# Side-chain chemistry of a minibinder against a Treponema tetraphosphatase

This site on the symmetrical bis(5'-nucleosyl)-tetraphosphatase from Treponema posed a mixed chemical problem. A binder had to cover aromatic and aliphatic side chains on a largely helical surface while accommodating the charged residues among them, which are costly to separate from water.

Target sequence: MDTETLERVRKYALVAESPGRYEHSLRVADTARELCETYNFDGDKGYFAGLAHDICKDMSPHMILSMVANDGKPITSIEKEKPALLHGRAAAALLKKDFGVTDNEILEAVSVHTFGAPDMGNLAKILYVADKIEPGRPQVTEEYLDRLSNLSLDELVIFVLKENIEYLETRGKKISPATRKLLSALEG

Starting minibinder, 65 residues: NKERIRELEALKARLFTDLVIAYHNNRVFKNAGDTKNAAATARIVETLEDTILAIKKEIRELKAQ

Structure prediction before any mutation:
């Protein structure tokens, strides 16, 4: 990722996101870089994907639907009712169309980061994990990270998936089919 | 403060729509090699970004009162 594109996206995130969300994006960027380096993947790609992942999170429902309308994927009836579920796809569309991002690994990672996808690549796995374990999350202590330090990437994704599923189920919330399919694919 | 915050939120929303359009136009002109219009739309992007950030700061300050 060239420096000009990175700085344009950084400025856009600062403008588009609340201060707290922007700080979260910076922590996810740093965490994704570190995970990429740990697993011998491109740390600059991890940083960029983390920085960019939530740039459409606070977009109006109408704008989100407009952003994804021509991305070549169907919109489910549930997504039409709750367009916020599409903020990852909207961010990928914005990056591609308006920031000139051509790297399909970055676009995939951002697109699927909310719920995962059963066939997602390594950068998407790294971003999914980084979003859940960045140091601003209440459960993330030095001890927590030490426990995770010896896991393979797939083991780490499985751990984070199970932790997230338990969290949501404890609060009576439904689990996305994509999240369940991802867990099944990794364990199977 | 509620009325003023509501007016600023509405203005911010309109300017954010303009910002997305300006980014799009800038990309189109860059891809076409139209350096004059790329520079012009880049200046529009910068002005909108600065204006939106100033509005966000004012809203935050009003909410803290």
């Amino acid at each position: 990722m060239d420096t000009e594109t990175l700085e344009r996206v950084r400025k856009y995130a600062l403008v588009a996101e609340s201060p707290g969300r922007y700080e979260h994006s910076l922590r996810v960027a740093d965490t994704a870089r570190e995970l990429c380096e740990t697993y011998n993947f491109d740390g600059d790609k991890g940083y960029f994907a983390g920085l960019a992942h939530d740039i459409c999170k606070d977009m109006s429902p109408h704008m989100i639907l407009s952003m994804v309308a021509n991305d070549g994927k169907p919109i489910t009836s549930i997504e039409k009712e709750k367009p916020a579920l599409l903020h990852g796809r909207a961010a990928a569309a914005l990056l591609k169309k308006d920031f000139g991002v051509t790297d399909n690994e970055i676009l995939e990672a951002v697109s699927v980061h909310t719920f995962g996808a059963p066939d997602m690549g390594n950068l998407a796995k790294i971003l999914y994990v980084a979003d859940k374990i960045e140091p601003g999350r209440p459960q993330v202590t030095e001890e927590y990270l030490d426990r995770l330090s010896n896991l393979s990437l797939d083991e780490l994704v499985i751990f984070v998936l199970k932790e997230n599923i338990e969290y949501l189920e404890t609060r009576g919330k439904k689990i996305s089919p994509a999240t369940r399919k991802l867990l099944s694919a990794l364990e199977g | 403060n509620k009325e003023r915050i509501r007016e600023l939120e509405a203005l911010k929303a309109r300017l954010f729509t303009d910002l997305v359009i300006a980014y799009h136009n800038n990309r189109v002109f860059k891809n076409a090699g139209d350096t004059k219009n790329a520079a012009a739309t880049a200046r529009i992007v910068e002005t909108l970004e600065d204006t939106i950030l100033a509005i966000k700061k004012e809203i935050r300050e009003l909410k803290a009162q």

All structures and outcomes here were predicted by computation, and none was measured. Each candidate was built from, and compared with, the best design up to that point, called the reference.

## 1. Leu53 to Lys

Leu53, on binder helix 2, rested against target Leu14 and Val15. Replacing it with Lys was computed to be unfavorable. No reliable binding mode emerged, plausibly because a charged amine suited this aliphatic patch poorly.

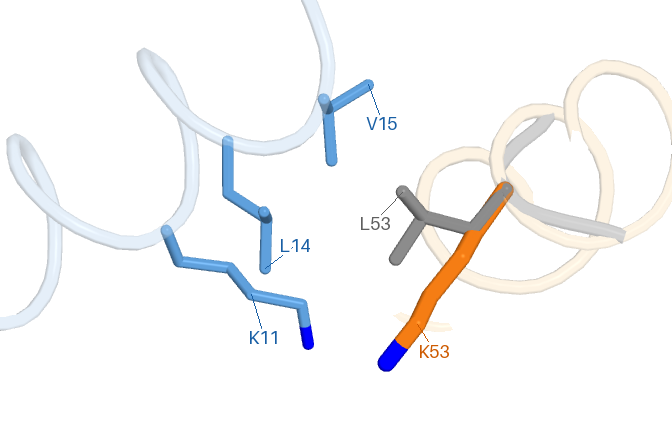
Leu53 to Lys overlaid on the reference pose, with the old side chain gray, the new one orange, and target Lys11, Leu14 and Val15 blue. Each close-up shows one of several predicted models, with close polar atoms joined by dashes; the text goes by what most predictions agree on, which may be fewer bonds.

## 2. His24 to Lys and Asp50 to Glu

Binder His24, on helix 1, hydrogen-bonded to target Asp98, while binder Asp50, on helix 2, formed a salt bridge with target Lys11. The pair of substitutions was computed to be unfavorable and left the binder's placement uncertain. Both new residues complemented the charges of the old partners, so charge matching alone was apparently insufficient.

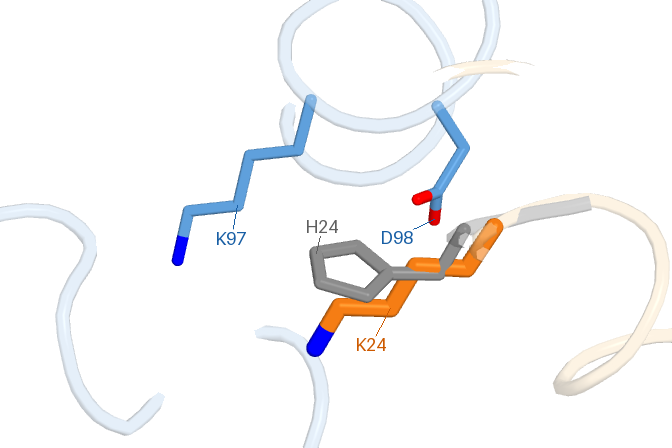
His24 to Lys beside target Lys97 and Asp98.

## 3. Phe16 to Tyr and Leu53 to Val

Phe16, on binder helix 1, nestled among target Tyr12, Ala16, Met59 and Met63, and binder Leu53 covered target Leu14 and Val15. The computed effect was unfavorable, with no well-defined complex. Burying a hydroxyl in a nonpolar pocket or shortening the leucine could each have been responsible.

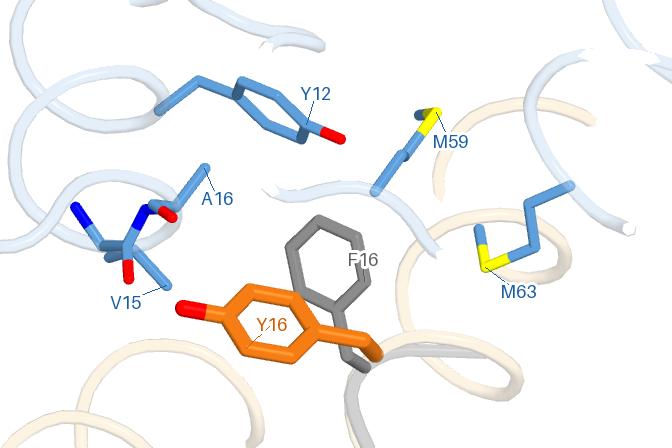
Phe16 to Tyr on the reference pose, among target Tyr12, Ala16, Met59 and Met63.

## 4. Tyr23 to Trp and Ile52 to Val

Tyr23, on binder helix 1, lay against target Arg8, Tyr12 and Phe99, and Ile52, on binder helix 2, touched target Val15. This candidate was computed to be unfavorable and could not be placed confidently. The indole may have been too bulky, or Val52 too short to reach its partner.

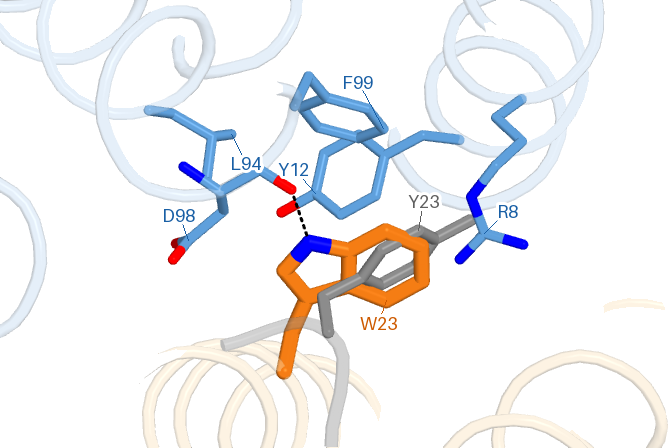
Tyr23 to Trp near target Arg8, Tyr12 and Phe99.

## 5. His24 to Arg and Asn26 to Trp

On binder helix 1, His24 hydrogen-bonded to target Asp98, and Asn26 only grazed target Arg8. Together the substitutions were computed to be unfavorable. No dependable pose resulted, so crowding by the larger side chains remained a conjecture.

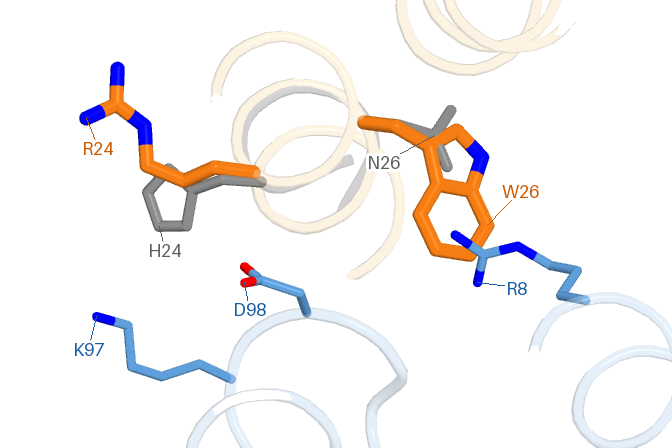
His24 to Arg and Asn26 to Trp on the reference pose, with target Arg8, Lys97 and Asp98.

## 6. Tyr23 to Val

Binder Tyr23, in contact with target Arg8, Tyr12 and Phe99, was changed alone. Val was computed to be strongly favorable, and this candidate replaced the starting design as the reference.

Val23 kept the contacts with target Tyr12 and Phe99 but no longer touched Arg8. That arginine gained a salt bridge with binder Glu49 and was no longer close to the like charge of binder Lys30. A compact nonpolar group probably satisfied the aromatic residues while leaving the arginine room to settle.

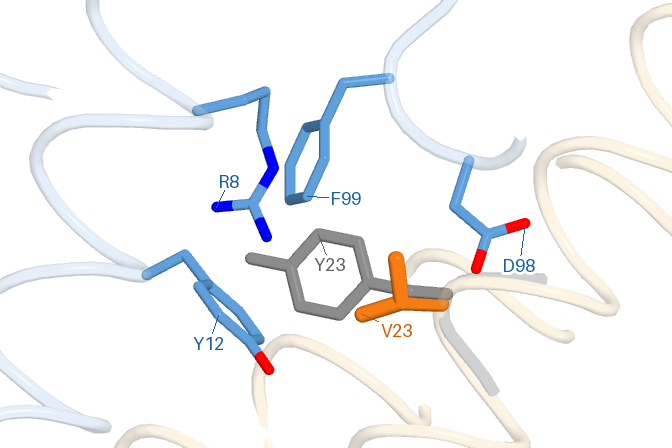
Tyr23 to Val with target Arg8, Tyr12, Asp98 and Phe99.

## 7. Arg14 to Phe and Arg27 to Gln

On binder helix 1, Arg14 had no lasting target contact, whereas Arg27 leaned on target Asp98 and hydrogen-bonded to the backbone of target Phe99. The combination was computed to be strongly unfavorable, and the binding mode became uncertain. An exposed phenylalanine or the removal of two positive charges might have mattered, but neither substitution could be blamed individually.

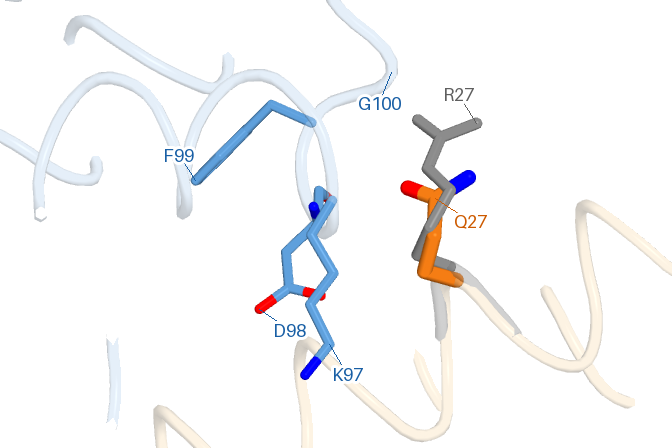
Arg27 to Gln on the reference pose, beside target Asp98, Phe99 and Gly100.

## 8. Asn25 to Leu, Ala40 to Lys and Glu49 to Met

Binder Asn25 and Ala40 made no persistent target contact. Glu49, on binder helix 2, formed salt bridges with target Arg8 and Lys11 and lay against Lys11 and Val15. Computed to be favorable as a set, all three substitutions entered the reference.

Leu25 and Lys40 stayed off the interface, while Met49 spanned target Lys11, Tyr12 and Val15. Binder Asn26 gained a hydrogen bond to target Arg8, and binder Glu46 a salt bridge with target Lys11. Meanwhile binder Val23 lost touch with target Tyr12, and binder Lys30 again neared target Arg8. A long, uncharged residue at position 49 may have suited its partly nonpolar surroundings, although its contribution was not isolated.

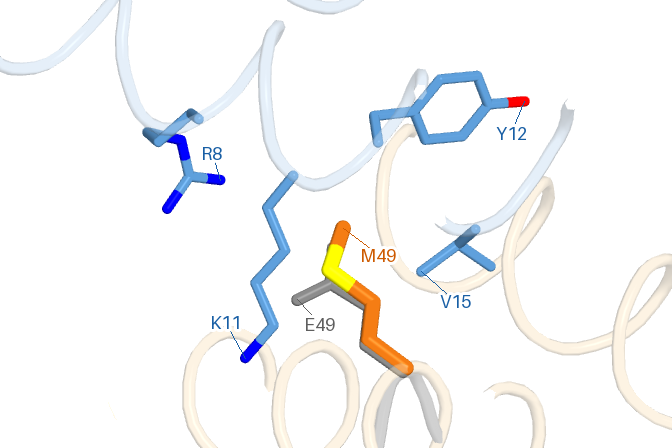
Glu49 to Met with target Arg8, Lys11, Tyr12 and Val15.

## 9. Thr17 to Trp, Glu46 to Gln and Lys56 to Glu

Binder Thr17 brushed target Met63. On binder helix 2, Glu46 paired with target Lys11, and Lys56 hydrogen-bonded to the backbone of target Leu14, Val15 and Glu17. The computed outcome was strongly unfavorable, without a trustworthy pose. Lys56 had probably capped carbonyls at the end of a target helix, which a carboxylate cannot do, though the other substitutions may also have contributed.

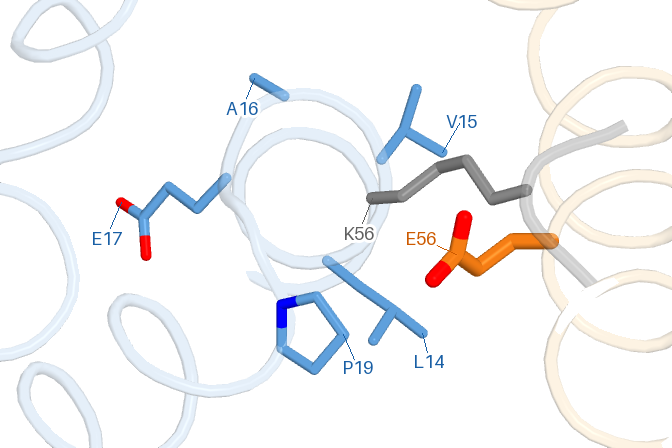
Lys56 to Glu near target Leu14, Val15 and Glu17.

## 10. Arg27 to Gln and Met49 to Gln

Binder Arg27 contacted target Asp98 and the Phe99 backbone, and binder Met49 touched target Lys11, Tyr12 and Val15. The two glutamines were computed to be favorable and were carried forward in the new reference.

Gln27 hydrogen-bonded to target Arg8 and rested on target Asp98 and Phe99, while Gln49 retained target Lys11 and Val15. Binder Val23 regained target Tyr12, but binder Asn26 and Glu46 lost their bonds to target Arg8 and Lys11. A neutral amide plausibly made a better neighbor for Arg8 than another arginine. Since candidate 7 also contained Gln27, the accompanying substitutions evidently mattered.

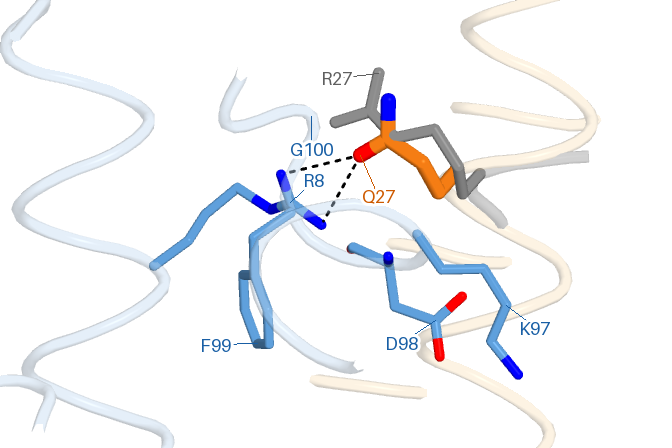
Arg27 to Gln with target Arg8, Asp98 and Phe99.

## 11. His24 to Met, Gln27 to Phe and Ile52 to Ala

Binder His24 touched target Lys97 and hydrogen-bonded to Asp98. Binder Gln27 engaged target Arg8, Asp98 and Phe99, and binder Ile52 met target Val15. Changing all three was computed to be highly unfavorable, and no convincing complex formed. Likely costs included lost hydrogen bonds to charged residues and reduced coverage of the valine.

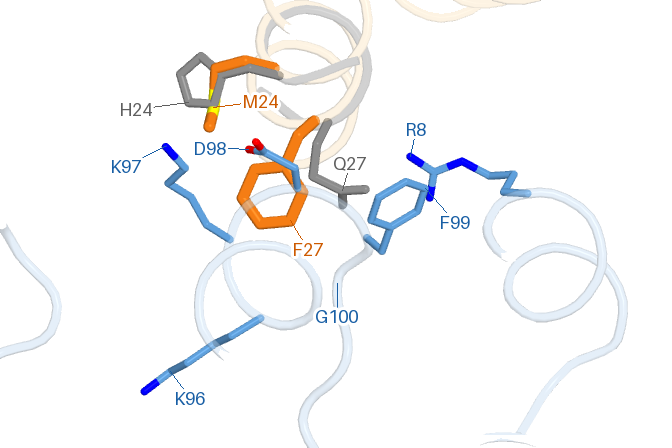
Gln27 to Phe and His24 to Met on the reference pose, with target Arg8, Lys97, Asp98 and Phe99.

## 12. Lys30 to Tyr

Lys30, on binder helix 1, formed a salt bridge with target Glu4 while lying near the like-charged target Arg8. Tyr here was computed to be strongly unfavorable. The binder adopted a different pose, with Tyr30 against target Lys174, Ile175, Ser176 and Pro177. This suggested that the salt bridge had helped position the binder despite the nearby repulsion.

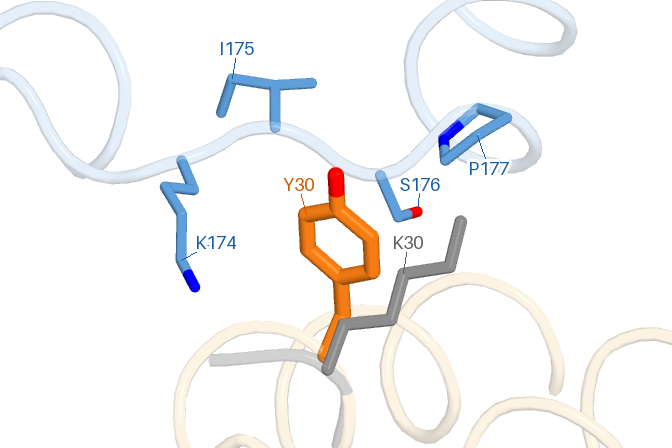
Lys30 to Tyr, with the reference overlaid on the candidate's pose, near target Lys174, Ile175, Ser176 and Pro177.

## 13. Gln49 to Asp

Binder Gln49 lay against target Lys11 and Val15. Its substitution was computed to be very unfavorable and left the pose unresolved. Although opposite in charge to the lysine, Asp probably offered too little packing surface and put a carboxylate beside the nonpolar valine.

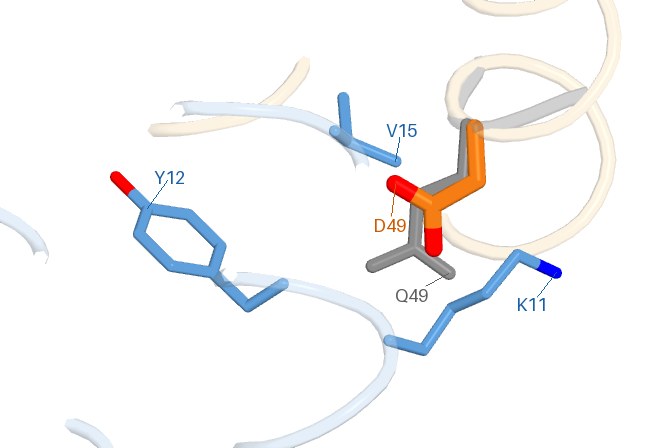
Gln49 to Asp on the reference pose, with target Lys11, Tyr12 and Val15.

## 14. Val23 to Ala and Lys56 to Ile

Binder Val23 touched target Tyr12 and Phe99, and binder Lys56 bonded to the target backbone at Leu14, Val15 and Glu17. The computed result was strongly unfavorable. The binder sat differently, and neither new residue kept a stable target contact. Ala may have been too small, and the Ile side chain could not donate hydrogen bonds, but their effects were not separated.

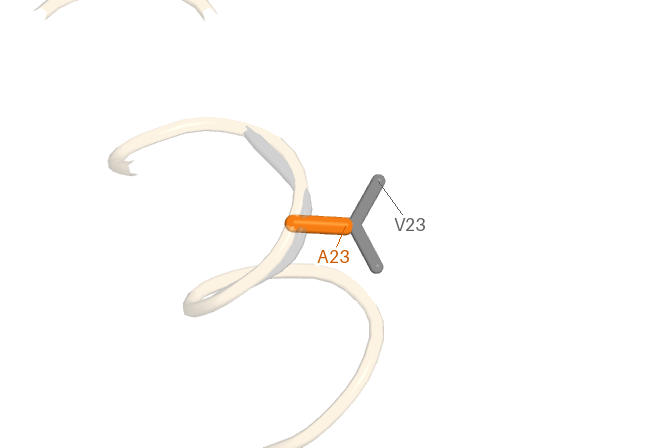
Val23 to Ala, with the reference overlaid on the candidate's pose and no target residue near enough to draw.

## 15. Leu19 to Pro

Leu19, within binder helix 1, leaned against target Tyr12. Proline was computed to be strongly unfavorable, yielding no credible placement. Lacking a backbone amide hydrogen, it probably disrupted the helix as well as removing the leucine contact.

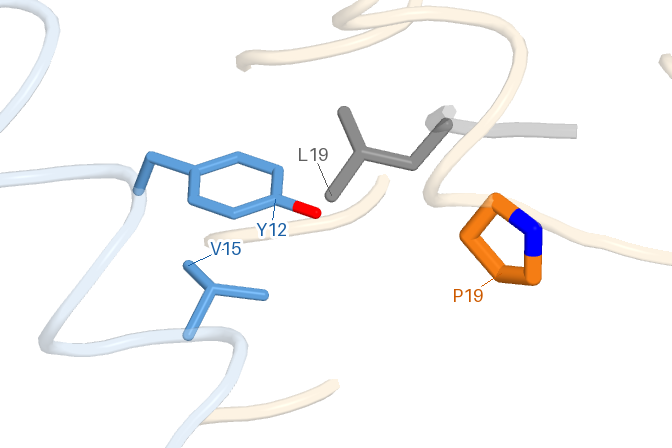
Leu19 to Pro on the reference pose, with target Tyr12 and Val15.

## The best design and the target's preferences

Candidate 10 was the best overall, computed to be far more favorable than the start, with a confidently predicted interface. It differed from the start by Tyr23 to Val, Asn25 to Leu, Arg27 to Gln, Ala40 to Lys and Glu49 to Gln.

Final sequence: NKERIRELEALKARLFTDLVIAVHLNQVFKNAGDTKNAAKTARIVETLQDTILAIKKEIRELKAQ

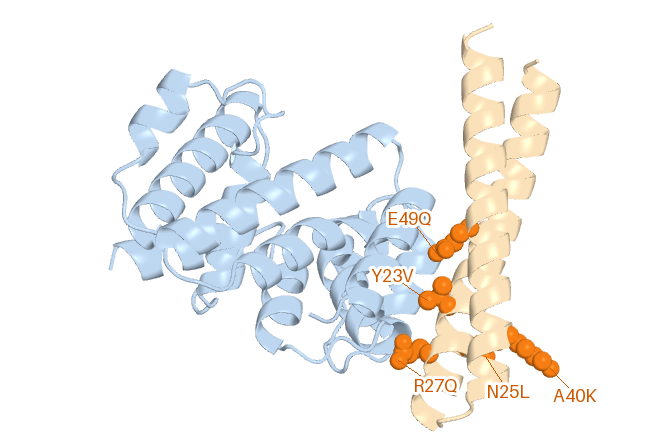
The final complex, with the target pale blue, the binder pale orange and side chains differing from the start as orange spheres.

The predictions favored a nonpolar center built from both binder helices. On helix 1, Phe16, Leu19, Val20 and Val23 covered target Tyr12, Ala16, Met59, Met63 and Phe99, with the compact Val23 the only gain traced to a single substitution. On helix 2, Ile52 and Leu53 covered target Leu14 and Val15, next to a long, uncharged side chain at binder position 49.

Around that center, the favored design supplied polar partners: His24 for target Asp98, Gln27 for target Arg8, Lys30 for target Glu4, Asp50 for target Lys11, and Lys56 for the target backbone. Single substitutions argued against Pro19, Tyr30, Asp49 and Lys53 in the binder. Less directly, combined substitutions suggested avoiding a hydroxyl at position 16, very large or very small residues at 23, shorter side chains at 52 and 53, and replacement of His24 or Lys56.